Scientist: How does the starting antibody Fv sit on its target, the putative bacterial regulatory protein JYG23_05315?

Target: MSNNIINIGFGNVALSNRILAVVSPDSAPIKRFIQDAKENGKLVDATYGRKTRAVIITDCDYIILSAVQPETMAQRFEVTNK

Starting design: VH: QVQLQQSGPRLVRPSQTLSLTCAISGDSIRRSIFGWNWIRQSPSRGLEWLGYTYYSKKWKNDYAVSVKSRITVNPDTSRNQFTLQLNSVTPEDTALYYCARSALAVGVFYWGQGTLVTVSS VL: QSALTQPASVSGSPGQSITISCTGTSSMVGLISFVSWYQQHPDKAPKVLLYYASTRASGVSSRFSGSKSGNTASLTISGLQAEDQADYHCSSYENDTQFVFGGGTKLTVL

The predicted pose of the binder on its target:
């Protein structure tokens, strides 16, 4: 299924140019950060029930959980760099 | 572009409180992905993270163990700035003080210009 | 005493490659991914080169690259140039809310 695309304004709906980082979910700093985002209503779960493999940090305060590997996700965003 | 502009006195007497201000332009202090940090640099100790504040449903903070009993970092949302207060200073607190924005998810710092603060000896 | 250890100095000739290490203590297992690297010229604030061990900051030359293995992160500068002469610092999370810096490395370009 398609990702949830976050509309960020400016007539653009492009995740790739609004991403600050793609990180692994496996460390205490990231686990705390994910929990904070959930409590703030800023967490988008795009795993569709699968294991979270990557955490996508956007520049609009939203955090996206993905089942795509961090390395694959990073390549996708690098290829689509403007 | 986000910019950090530091201000505050450059000379502080021993036992007094060191106070510095960091004004933020180009972005909001309330962005939940960023932390607002103070870091200092001296020849004897190098770079030393002192503490930060960040917003997640409420303002949260943490401080380095070495200064935790003396430090406060306060946000001021209305002025889009944050402050350092370091109490009971000694000459060992003489350093170049930086404010810095961190990207919380990865812990990377983007630095202000620095303010050299001398605690007189 | 810092939880991150860097060599005090390194040197290289123009055109060569050099590597600066940043080694965490055993308590930093799994935190070495959060290593960031900063370049600092005299009288200037530190400037970010890399974060999350190997991600280049915007506008940073591809001559700067990062890697990690075990408890060690490494910064490699290829095609060394005179303007690379500076101090280099690493940082990381020390736990979920605490940060630490390495002792710094002075790079001399011969």
């Amino acid at each position: 299924m398609s990702n949830n695309i976050i509309n960020i304004g400016f007539g653009n709906v492009a995740l790739s140019n609004r991403i600050l980082a793609v990180v692994s979910p496996d460390s205490a700093p990231i686990k705390r950060f994910i929990q904070d985002a959930k409590e703030n209503g800023k967490l988008v779960d795009a795993t569709y029930g699968r294991k979270t493999r990557a955490v996508i940090i956007t520049d609009c305060d939203y955090i996206i959980l993905s089942a795509v590997q961090p390395e694959t996700m990073a390549q996708r965003f690098e290829v689509t760099n403007k | 572009q986000v910019q950090l502009q530091q201000s505050g006195p450059r000379l502080v007497r021993p036992s007094q409180t060191l106070s510095l201000t960091c004004a933020i332009s180009g972005d909001s202090i309330r962005r939940s992905i960023f932390g607002w940090n103070w870091i200092r640099q001296s020849p004897s100790r190098g770079l030393e993270w002192l503490g930060y504040t960040y917003y997640s449903k409420k303002w949260k903070n943490d401080y380095a163990v070495s200064v935790k009993s003396r430090i406060t970092v306060n946000p001021d949302t209305s002025r889009n700035q944050f402050t350092l207060q370091l109490n009971s200073v000694t000459p060992e607190d003489t350093a170049l003080y930086y404010c810095a924005r961190s990207a919380l998810a990865v812990g990377v710092f983007y630095w202000g210009q620095g303010t050299l603060v001398t605690v007189s000896s | 005493q810092s939880a991150l250890t860097q060599p005090a100095s390194v040197s290289g000739s123009p055109g060569q490659s050099i590597t600066i290490s940043c080694t965490g203590t055993s308590s930093m297992v799994g935190l070495i991914s959060f290593v960031s690297w900063y370049q600092q010229h005299p009288d200037k604030a530190p400037k970010v080169l890399l974060y999350y061990a190997s991600t280049r900051a915007s506008g940073v030359s591809s001559r700067f690259s990062g890697s990690k293995s075990g408890n060690t992160a490494s910064l490699t500068i290829s095609g060394l140039q005179a303007e690379d002469q500076a101090d280099y610092h690493c940082s990381s999370y020390e736990n979920d809310t605490q940060f630490v810096f390495g002792g710094g490395t002075k790079l001399t370009v011969l």

Colleague: All structures and binding effects here are computed, not measured. Numbering is sequential along each chain. The heavy chain (HC) meets the target's acidic D59 and D61 and a helix bearing R32, F33, D36, E39 and N40. The light chain (LC) covers target P29 and its neighbours, reaching the strand around V23.

Scientist: What does HC L104I do in CDR-H3?

Colleague: It ranks far worse than the parent, our best design so far. The leucine rests against target F33, while the isoleucine variant has no reliable pose. Branching nearer the backbone may spoil the fit.

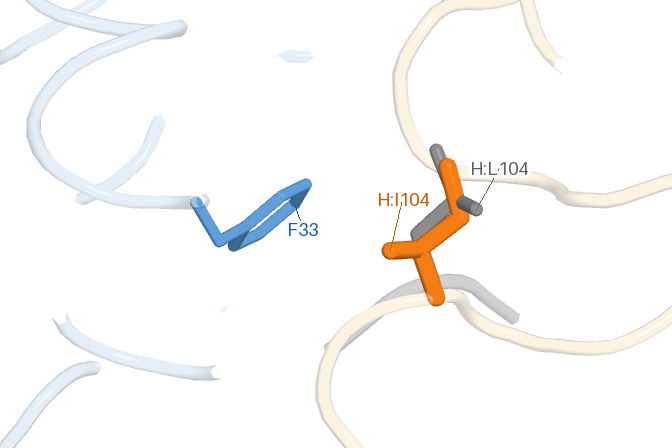
HC L104I beside target F33, with the old side chain gray, the new one orange and target residues blue. The close-ups each come from a single predicted structure, whose polar contacts are dashed; a bond that most other predictions lack is treated as absent in the text.

Scientist: And HC S56T, in CDR-H2?

Colleague: Predicted binding is much weaker. Serine touches target D36 and hydrogen-bonds to N40. Threonine keeps a hydroxyl, so its extra methyl may crowd the site, though its placement is uncertain.

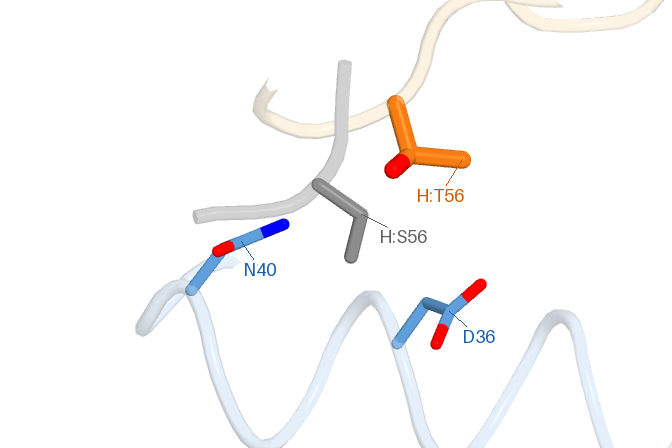
HC S56T with target D36 and N40.

Scientist: What about HC Y52L, in the same loop?

Colleague: It underperforms in silico. The tyrosine only grazes target R32, and the variant cannot be placed confidently, so the contacts don't explain the loss.

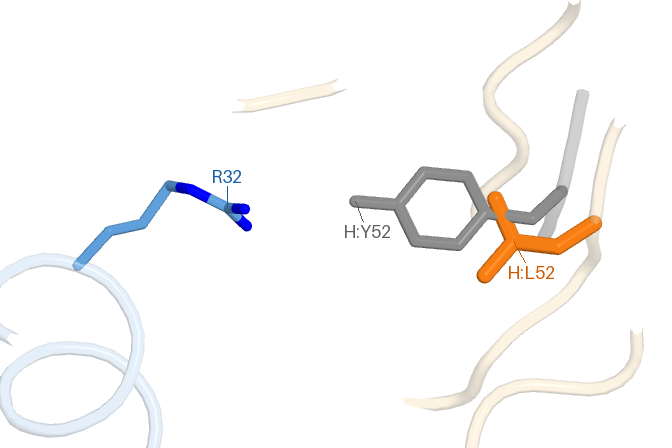
HC Y52L with target R32.

Scientist: How does HC S32N fare in CDR-H1?

Colleague: The modelled interface deteriorates sharply, leaving no dependable pose. Serine's backbone hydrogen-bonds to target D61. Asparagine could make that bond too, so perhaps its larger side chain displaces the loop.

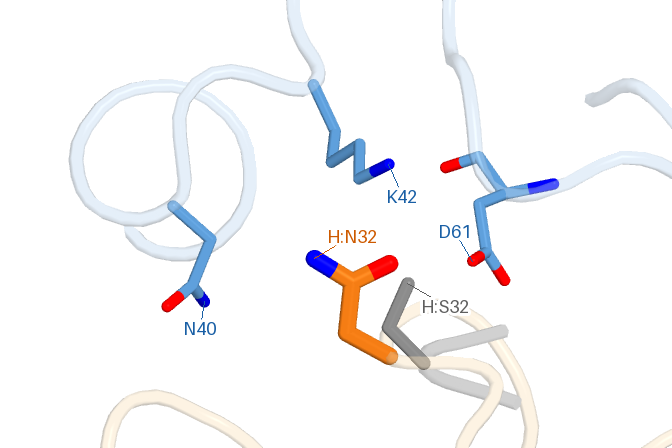
HC S32N with target N40, K42 and D61.

Scientist: And next door, HC R31N?

Colleague: That ranks far worse. Arginine lies against target D61, forms a salt bridge with it and hydrogen-bonds to the D59 backbone. The variant's pose is unresolved, but short, neutral asparagine probably cannot replace that reach and charge.

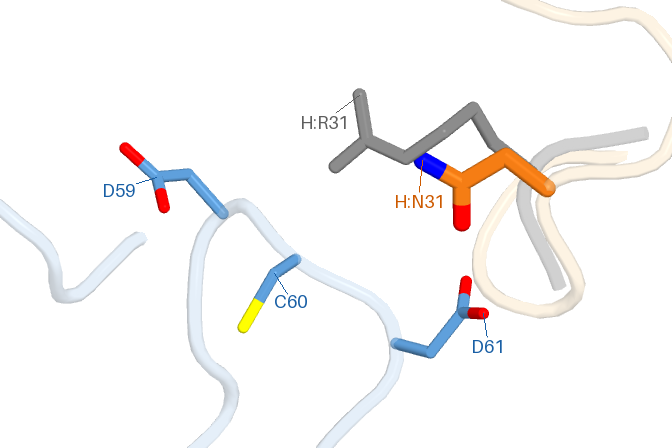
HC R31N with target D59, C60 and D61.

Scientist: What happens with LC G30Y in CDR-L1 plus LC Y52I in CDR-L2?

Colleague: The pair underperforms badly in silico. The glycine brushes target S27, while LC Y52 sits against target V23 and hydrogen-bonds to the S24 backbone. With two mutations and no trustworthy pose, neither can be singled out.

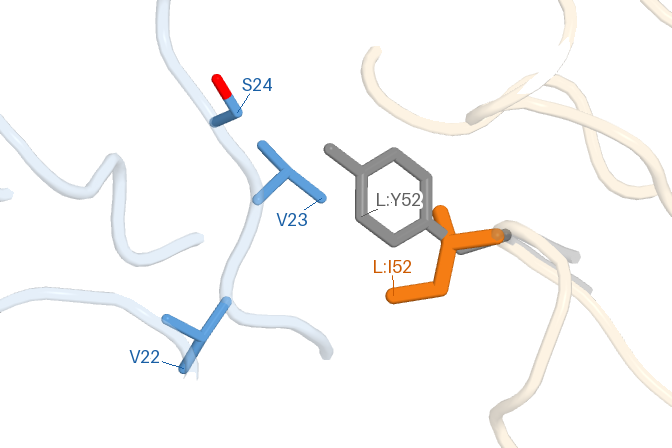
LC Y52I with target V22, V23 and S24.

Scientist: How about HC R31L with LC D96G, in CDR-L3?

Colleague: Predicted binding is far weaker, with no settled arrangement. Leucine cannot keep arginine's salt bridge to target D61. Glycine removes a side chain at target A28 and P29, and might loosen the backbone that bonds to target R32. Either could contribute.

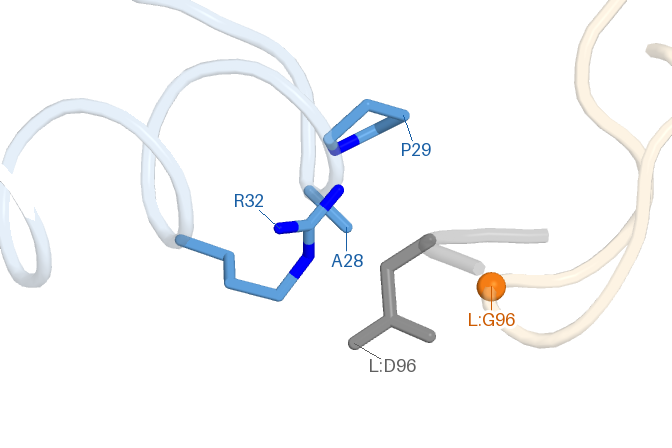
LC D96G, laid onto the parent's pose, with target A28, P29 and R32.

Scientist: What does LC Y52V do alone?

Colleague: It ranks much worse. Valine lacks the tyrosine's ring and hydroxyl beside target V23 and S24, and also branches close to the backbone. Without a credible pose, it is unclear which difference matters.

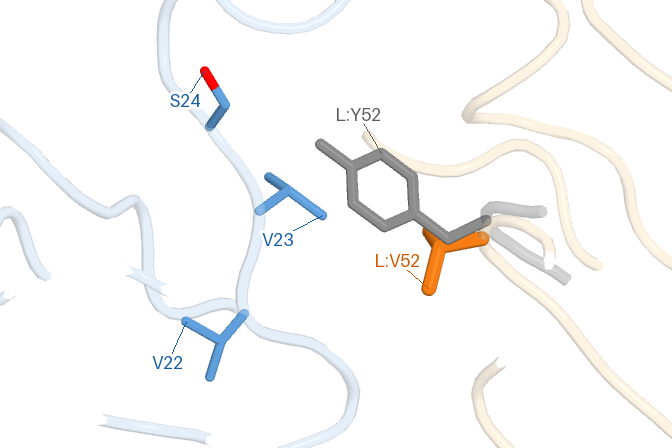
LC Y52V with target V22, V23 and S24.

Scientist: And HC A103L, in CDR-H3?

Colleague: The modelled interface improves, and this variant becomes the parent. Alanine makes no consistent contact, whereas leucine reaches L20 on a target strand. Covering that hydrophobic side chain plausibly outweighs the contact lost between LC T97 and target R32.

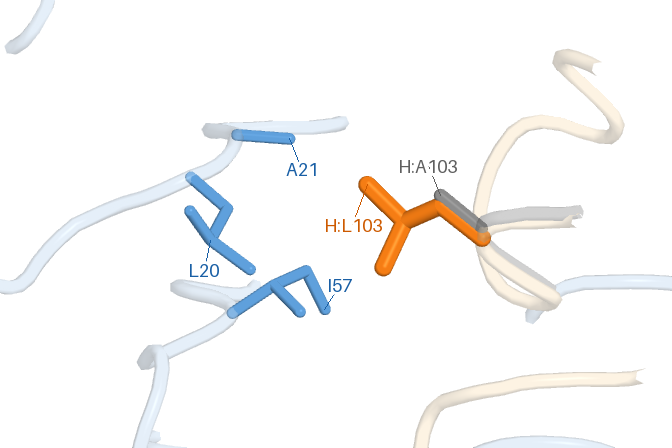
HC A103L with target L20, A21 and I57.

Scientist: What about HC S56R with LC D96E?

Colleague: Together they rank far worse than the new parent and give no clear pose. Arginine replaces a small serine at target D36 and N40, and glutamate lengthens the side chain at target A28 and P29. Crowding is possible at either site.

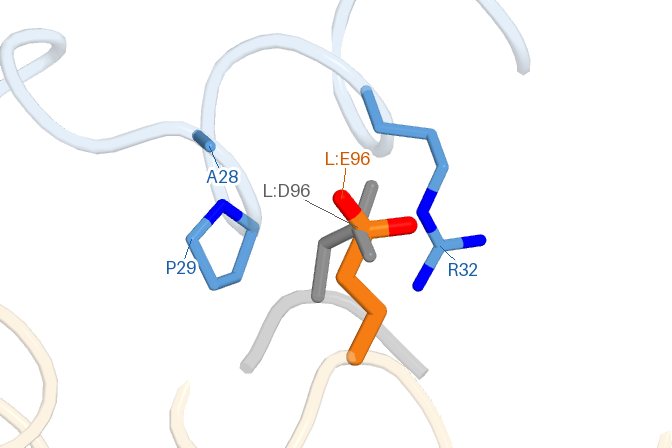
LC D96E with target A28, P29 and R32.

Scientist: How do HC Y54R and HC K57T fare together in CDR-H2?

Colleague: They outperform the parent in silico, and both are carried forward. Tyrosine's hydrogen bond to target R32 gives way to an arginine salt bridge with target D36, despite R32's like charge nearby. Threonine only skims target E39 and N40, where lysine had packing and a backbone hydrogen bond, respectively.

Elsewhere, HC K60 gains a salt bridge to target E39, while HC D62 loses one to target R32. Hydrogen bonds from HC S56 to target N40 and from LC Y51 to the target's L20 backbone also go. Better pairing with the helix's acids may explain the gain, but neither mutation can take the credit alone.

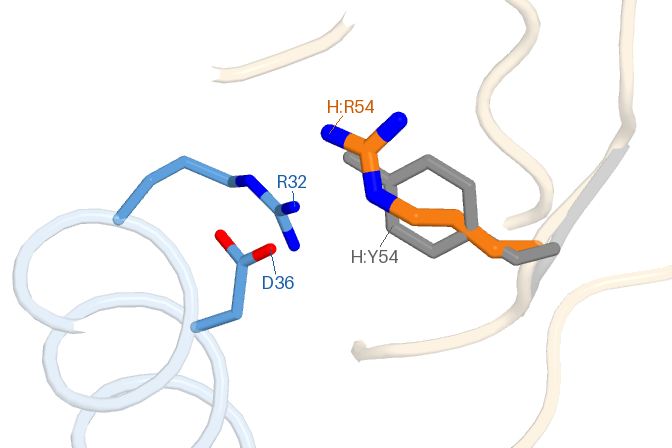
HC Y54R with target R32 and D36.

Scientist: What does HC R31H do on this parent?

Colleague: Predicted binding is much weaker, and the pose is uncertain. Histidine is shorter than arginine and mostly neutral, so, like asparagine and leucine, it probably cannot reproduce the hold on target D59 and D61.

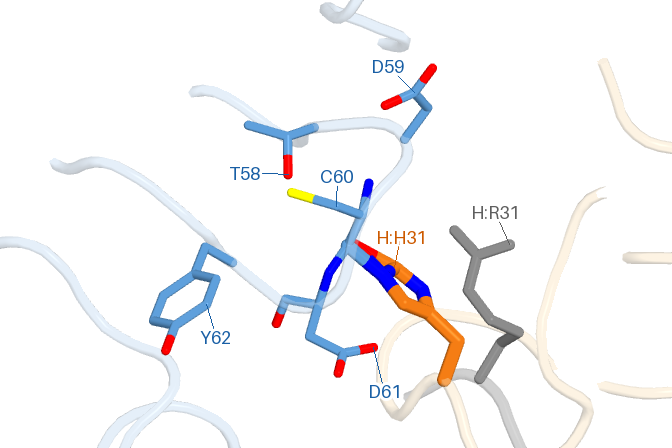
HC R31H with target residues T58 through Y62.

Scientist: And HC I33L in CDR-H1, with the reversion HC T57K?

Colleague: The modelled interface deteriorates. In this parent, isoleucine touches target I57 and D61; leucine touches D59 and D61 instead. Lysine regains its backbone bond to target N40, but HC S32 loses its own to target D61. That loss and the missing hydrophobic contact may matter, though the mutations aren't separated.

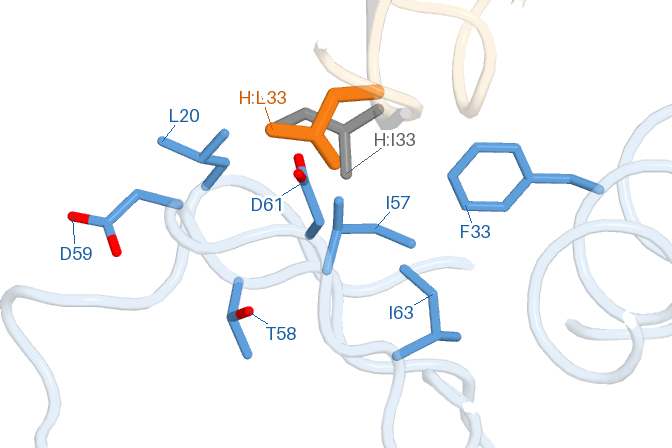
HC I33L with nearby target residues, including F33, I57, D59 and D61.

Scientist: What about LC Y52S?

Colleague: It ranks about the same, so the parent stays. Serine makes no lasting contact, which suggests the tyrosine's contacts with target V23 and S24 are dispensable here. Valine's result may therefore reflect its branched shape, or its different parent.

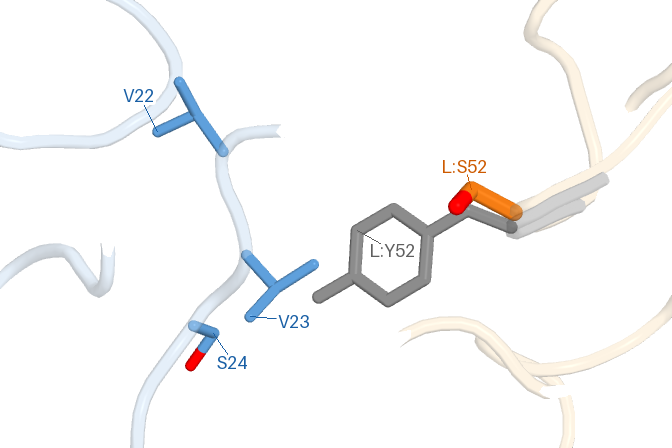
LC Y52S with target V22, V23 and S24.

Scientist: And HC R31N with HC K60S, in CDR-H2?

Colleague: This variant underperforms heavily in silico and cannot be positioned reliably. It removes arginine's charge at target D61 and lysine's at target D36 and E39. HC R31N alone is very costly in the starting design, so the lysine's share is unknown.

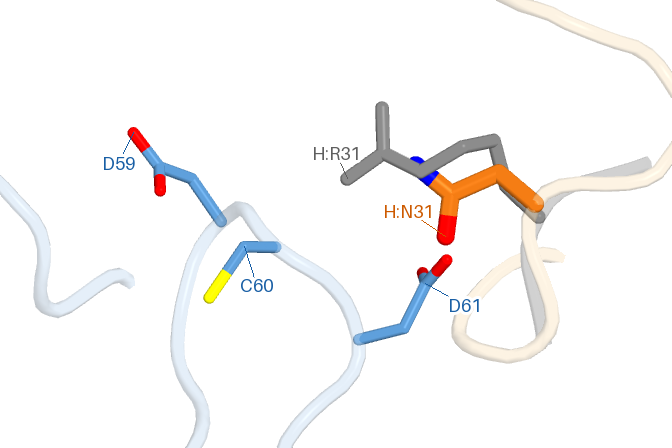
HC R31N, laid onto the parent's pose, with target D59, C60 and D61.

Scientist: Which design is best overall?

Colleague: The one carrying HC A103L, Y54R and K57T. It ranks far better than the start, with moderate confidence in its predicted interface.

Its sequence: VH: QVQLQQSGPRLVRPSQTLSLTCAISGDSIRRSIFGWNWIRQSPSRGLEWLGYTRYSTKWKNDYAVSVKSRITVNPDTSRNQFTLQLNSVTPEDTALYYCARSLLAVGVFYWGQGTLVTVSS VL: QSALTQPASVSGSPGQSITISCTGTSSMVGLISFVSWYQQHPDKAPKVLLYYASTRASGVSSRFSGSKSGNTASLTISGLQAEDQADYHCSSYENDTQFVFGGGTKLTVL

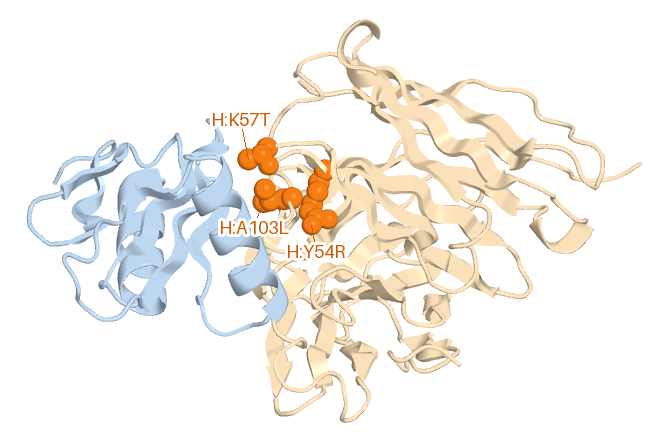
The final complex, with the target pale blue, the binder pale orange and side chains that differ from the start as orange spheres.

Scientist: So what does this target want from a binder?

Colleague: The predictions favor long, positive side chains facing its acids: most clearly HC R31 at target D61, with less direct support for HC R54 and K60 at the helix carrying target D36 and E39. They also favor hydrophobic cover for target L20, F33 and I57, supplied by HC L103, L104, A105 and I33. LC L31, F34 and Y93 surround target P29, though no variant tests them, while LC Y52 can give way to serine.

They argue against neutral replacements for HC R31, larger residues at HC S32 or S56, and branching near the backbone at HC L104 or LC Y52. Shape appears to count alongside chemistry, so even a conservative swap can be costly.